Side-chain replacements in a nanobody modelled against a LexA family protein

Target, a LexA family protein from an unclassified Polynucleobacter: MTNTLNPDFSSHIFEQHFDIDGFLIANKAATYFFRVGSNAMAQAGINSGDRLVVDRSIKAKNRDTVVAVHEGQFLVRRLHVSNGRVELAAESEGYPLISLDSDEQLDIWGVVVGLVRKL

Starting nanobody, numbered sequentially along the chain: QVQLVESGGGSVQAGGSLRLSCAASGQTSSLRILGWFRQAPGKEREGVAALFTRDGSTYYADSVKGRFTVSLDNAKNTVYLQMNSLKPEDTALYYCAAGLVSNVPPGDPDNYRYWGQGTQVTVSA

In silico complex, binder last:
Amino acid sequence: MTNTLNPDFSSHIFEQHFDIDGFLIANKAATYFFRVGSNAMAQAGINSGDRLVVDRSIKAKNRDTVVAVHEGQFLVRRLHVSNGRVELAAESEGYPLISLDSDEQLDIWGVVVGLVRKL
Amino acid sequence: QVQLVESGGGSVQAGGSLRLSCAASGQTSSLRILGWFRQAPGKEREGVAALFTRDGSTYYADSVKGRFTVSLDNAKNTVYLQMNSLKPEDTALYYCAAGLVSNVPPGDPDNYRYWGQGTQVTVSA
Repeated sequence: MTNTLNPDFSSHIFEQHFDIDGFLIANKAATYFFRVGSNAMAQAGINSGDRLVVDRSIKAKNRDTVVAVHEGQFLVRRLHVSNGRVELAAESEGYPLISLDSDEQLDIWGVVVGLVRKL
Repeated sequence: QVQLVESGGGSVQAGGSLRLSCAASGQTSSLRILGWFRQAPGKEREGVAALFTRDGSTYYADSVKGRFTVSLDNAKNTVYLQMNSLKPEDTALYYCAAGLVSNVPPGDPDNYRYWGQGTQVTVSA
């Protein structure tokens, strides 16, 4: 049976071959994968169970999503830095803003550059 | 709370050397980055050099690479900027700065919480 109508693909592109590692990883030696354990970043599209692609070789900038160590715990948050003042913001209700006092410090473990989710 | 006090500025002829010092006092164990900035008249403040306290890695602006060296003496809580082969373009007010966050861009002044009052460096032709 021949069909003379073809779907319009002008807004969608099909790829048969796609290099996931090459797409997600800029610096292989500094790239790690972390399983997300909370919904703190759900409104940013990061759900519990996702694997984050984390690059430890790049410097975190204001508004990056970061893996940070705060009070001995790993957290995934939005970084806000201005005039040396630091806040870690969740992107979900029920997770309060973490505002660091002037005597506190933050160790940013790495910058989130991608995620992988299996449906 | 941290206080930063710069010293070592002055006037030199082009090609000369100066060593700036920045003595840190207060709760210095919380510091994660120590930096040097400069501001020449009519220009924006720019990052010159920095040192990350946890791993000892350093940063230099392209304009000073190979001529300036940043170092830290933990026993004296003092950061140094050795400036060699000075040029008239290096004339500026030099500031010591310290920040509480690791792994942020070291040339961006927004990443620094504490600032010194500055020390003048003047390089004559």

The site comprised target strand residues, including L79, V81 and V86, and loops containing K59 to K61, N83, G84 and L100 to I108. The nanobody's CDR3 hydrogen-bonded to the backbone of target A60, N83, G84, L106 and I108, while its R32 and R54 formed salt bridges with target D107. All structures and effects on binding were computed with a prediction model, and none was measured. Every replacement was made in the nanobody, and each design was built on and compared with the best design so far.

F52W/N103R/V104P/Y114H was predicted to bind far worse. The model could not place it reliably, so no single replacement could be blamed. Among the residues replaced, F52 had rested against target K59, and N103 had bonded to the backbone of target A60 and I108.

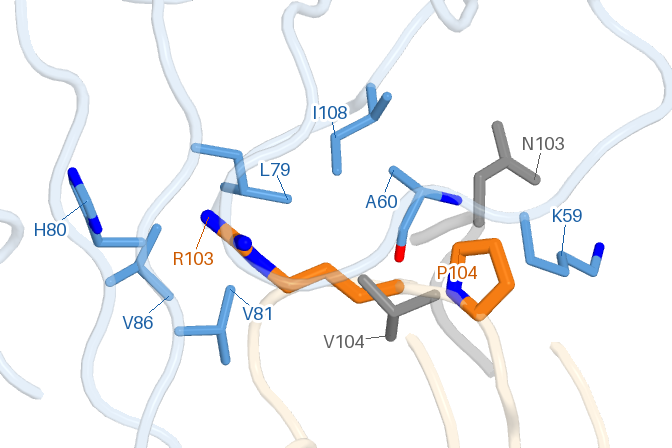
V104P and N103R overlaid on the earlier pose near target K59, A60 and I108, with old side chains gray, new ones orange and target residues blue. Each close-up shows one of several predicted models, with close polar atoms joined by dashes; the text counts only contacts that most of the models share.

L100P came out ahead in the prediction and was kept. Proline gave up leucine's packing on target S102 but retained the backbone hydrogen bond to target L106, and nanobody R113 gained a bond to the backbone of target D101. The ring may have stiffened CDR3 in a suitable shape.

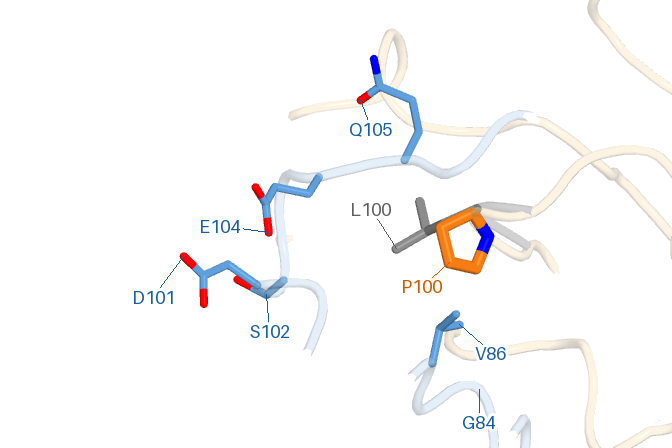
L100P beside target V86, S102 and Q105.

With V101W/N103E/P105V/Y112D, predicted affinity fell steeply, and no dependable pose emerged. V101 had nestled against target V86, L106 and I108, where tryptophan may have been too bulky, although the other replacements could also have been responsible.

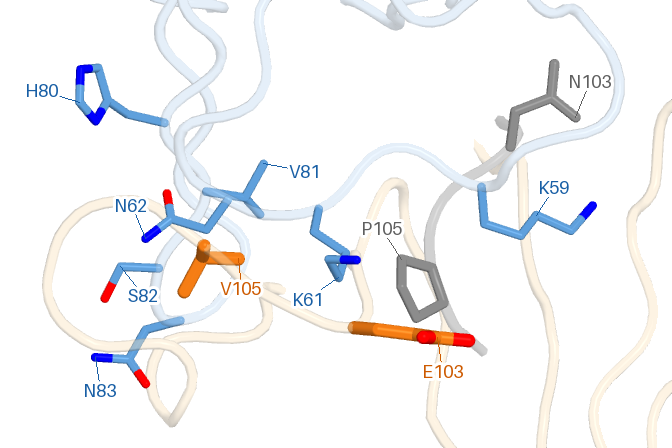
N103E and P105V superposed on the earlier pose near target K59, K61 and V81.

Q27R/S30Y/N103Q/D110K was much less likely to bind, by the model, which left its position uncertain. It altered N103 again and reversed the charge of D110, which had lain against target S82 and bonded to N83 and G84.

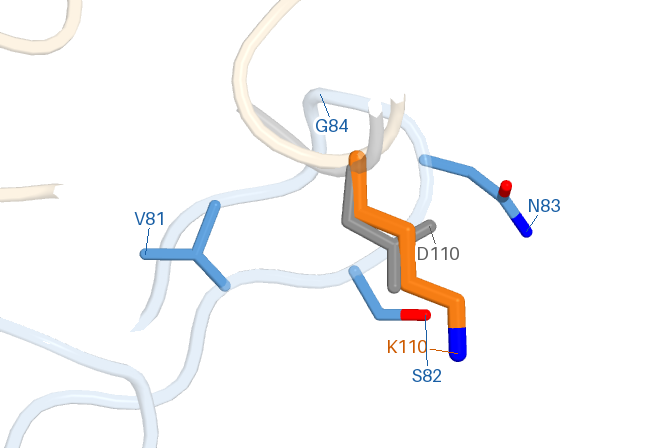
D110K superposed on the earlier pose near target S82, N83 and G84.

S30V/N103W/D110E/Y112H also fell far behind in the prediction. S30 had touched target D103, while N103 and D110 had held CDR3 to the target backbone. Without a trustworthy pose, the effects of the individual replacements remained unknown.

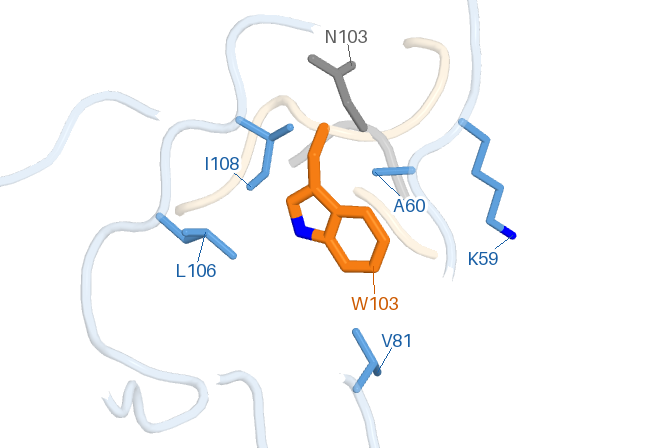
N103W near target K59, A60 and I108.

I33V/P100N/V104I/D110A was predicted to bind worse. N100 added a bond to the backbone of target E104 and I104 reached target V81, while V33 stayed off the interface. A110 kept its backbone bonds but lost aspartate's packing on target S82 and its additional bond to target N83. That loss, or removal of the proline, may have outweighed the gains.

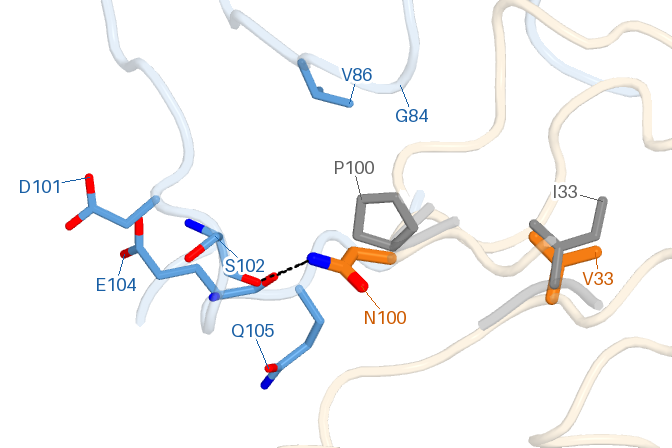
P100N and I33V, shown with target S102, E104 and Q105.

N111L lowered predicted affinity sharply. Asparagine had only grazed target V81 and G84, whereas leucine packed against V81. This seemingly suitable hydrophobic contact did not explain the result.

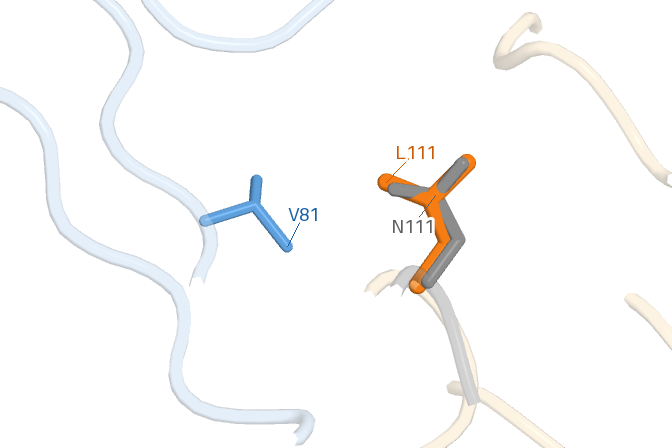
N111L beside target V81.

S30P/R32E/R54H/D110R came out far behind in the prediction, with no reliable placement. It removed both arginines that had paired with target D107, put a like charge in place of one, and reversed the charge at nanobody position 110. These effects could not be separated.

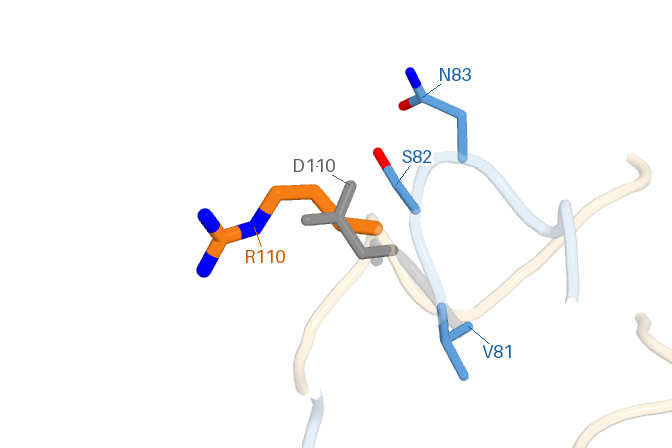
D110R overlaid on the earlier pose near target V81, S82 and N83.

P105E was predicted to bind far better and was carried forward. Glutamate preserved proline's packing on target K59 and K61 and added a backbone hydrogen bond to target A60, while nanobody N103 gained a bond to K59. The backbone NH, which proline lacks, probably contributed. Negative charge may also have suited the lysines, though no salt bridge appeared. Valine had offered an NH here too, but only alongside other replacements.

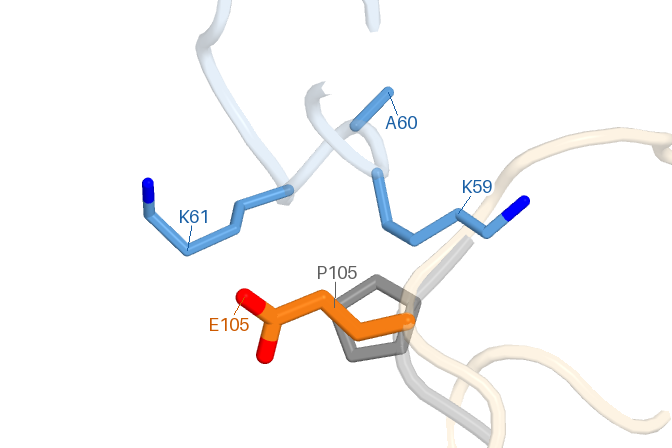
P105E beside target K59, A60 and K61.

G99V was much less likely to bind, by the model. Glycine had made no lasting target contact, and valine merely brushed target G84. Nearby contacts shifted: nanobody D110 left target S82, and R113 lost its bond to target D101, suggesting that the loop had rearranged unfavorably in this design.

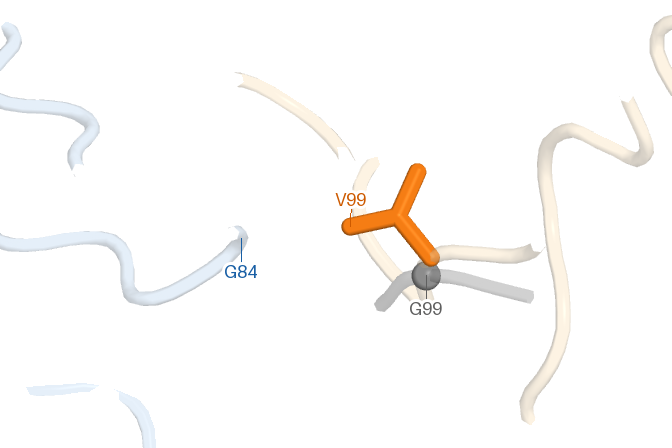
G99V near target G84.

With I33L/D55E/G99V/V104I, predicted affinity rose, and this became the best design so far. The longer E55 formed a salt bridge with target K59, where aspartate had made no stable contact. I104 packed on target L79, which valine had only skimmed, and L33 remained away from the target. Nanobody Q27 and R32 gained bonds to target E104 and Q105, respectively, while the salt bridges to target D107 disappeared. No replacement could be credited alone. V99 now lay lightly against target V86 and L100, so its earlier cost apparently depended on context or was offset here.

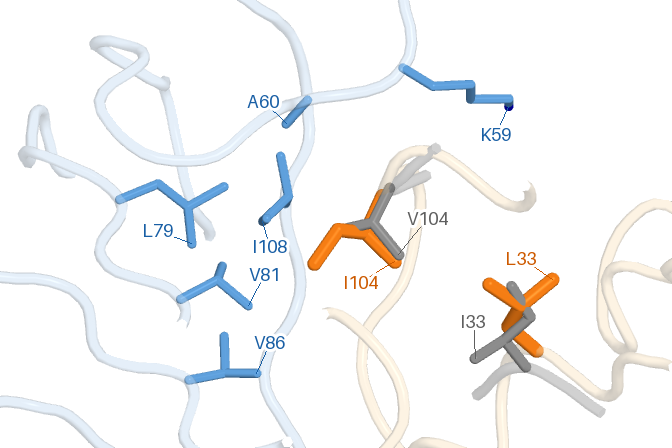
V104I and I33L, shown with target L79, V81 and I108.

V101Y was predicted to bind much worse. Valine had fitted among target V86, L100, L106 and I108. Tyrosine reached target R85 and bonded to the backbone of target L100, but no longer packed on L100 or I108. This hydrophobic patch seemed to suit a compact side chain, consistent with the earlier tryptophan design.

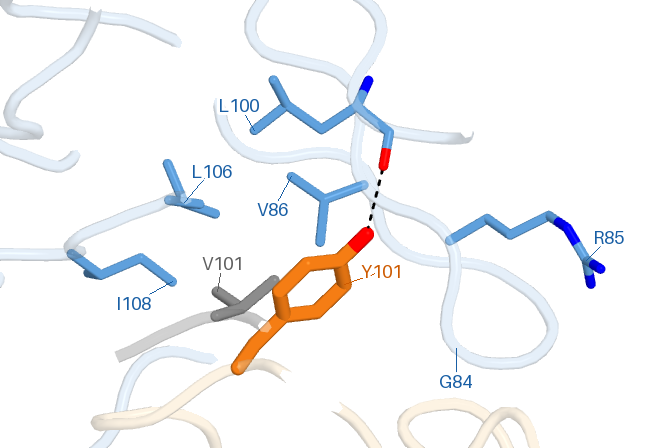
V101Y among target R85, V86, L100, L106 and I108.

N103K dropped far behind in the prediction. Lysine kept the backbone bond to target A60 and packed on I108 and W109, but lost asparagine's bonds to K59 and the I108 backbone, and brought positive charge near target R56. The salt bridge from nanobody E55 also vanished. The short amide probably provided a geometry that longer side chains could not, in keeping with the arginine, glutamate, glutamine and tryptophan designs.

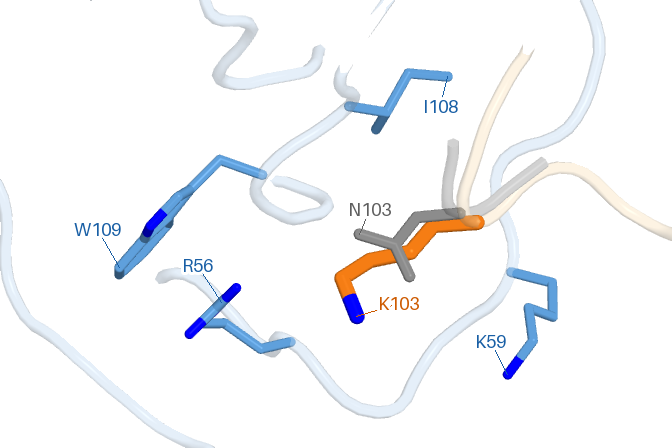
N103K near target R56, K59, I108 and W109.

F52Y was less likely to bind, by the model. Both rings packed on target K59, and the hydroxyl found no target partner. Elsewhere, nanobody Q27 lost hold of target E104 and P100 left target L100, but the local contacts offered no clear explanation.

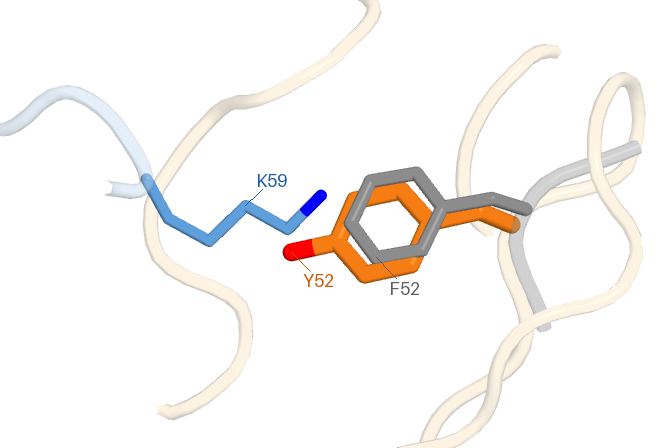
F52Y beside target K59.

S30R left predicted affinity essentially unchanged and was not kept. Serine had made only glancing contact with target E104 and Q105, whereas arginine packed on both and formed a salt bridge with E104. Nanobody Q27 stopped packing on E104, so one contact may simply have been traded for another.

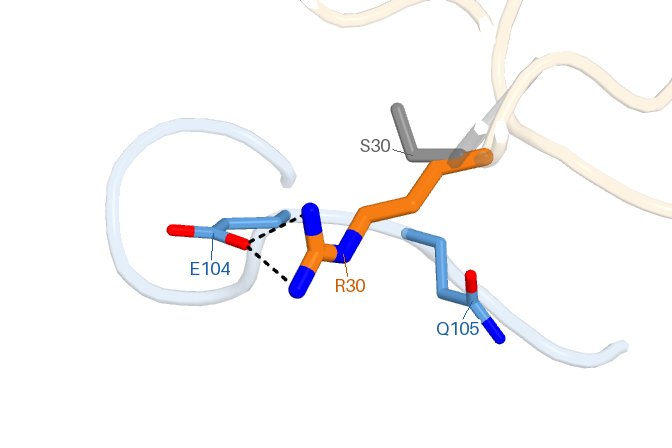
S30R beside target E104 and Q105.

The best design overall carried I33L/D55E/G99V/L100P/V104I/P105E. It had a confidently modelled interface and was predicted to bind far better than the starting nanobody.

Its sequence was: QVQLVESGGGSVQAGGSLRLSCAASGQTSSLRLLGWFRQAPGKEREGVAALFTREGSTYYADSVKGRFTVSLDNAKNTVYLQMNSLKPEDTALYYCAAVPVSNIEPGDPDNYRYWGQGTQVTVSA

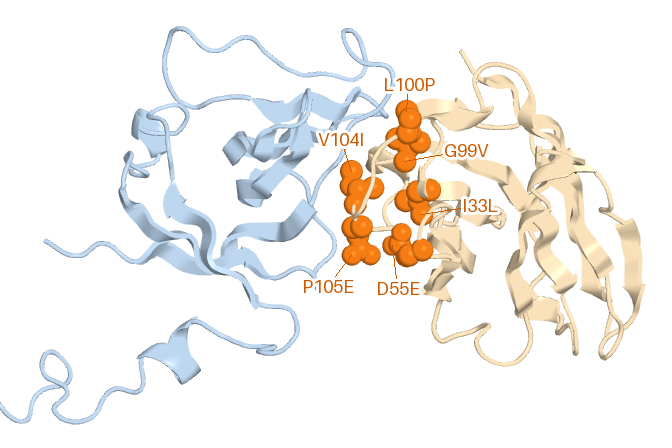
The final complex, with the target pale blue, the nanobody pale orange and side chains differing from the start as orange spheres.

The predictions favored a CDR3 that bonded to the target backbone at A60, G84, L106 and I108. In the nanobody, this meant proline at 100, compact valine at 101 against the hydrophobic patch, the untested S102 bonding to target L106 and I108, asparagine at 103, and glutamate at 105 beside the target lysines. Phenylalanine was preferred to tyrosine at 52, against target K59. Support for glutamate at 55, pairing with that lysine, for isoleucine at 104, against target L79, and for retaining aspartate at 110 came only from combined replacements.

The predictions disfavored large aromatics at nanobody position 101, longer or positive side chains at 103, leucine at 111, and valine at 99 introduced alone. An added hydrophobic contact or salt bridge did not by itself ensure better predicted binding, whereas the largest modelled gain accompanied a new backbone hydrogen bond with the side chain's packing preserved.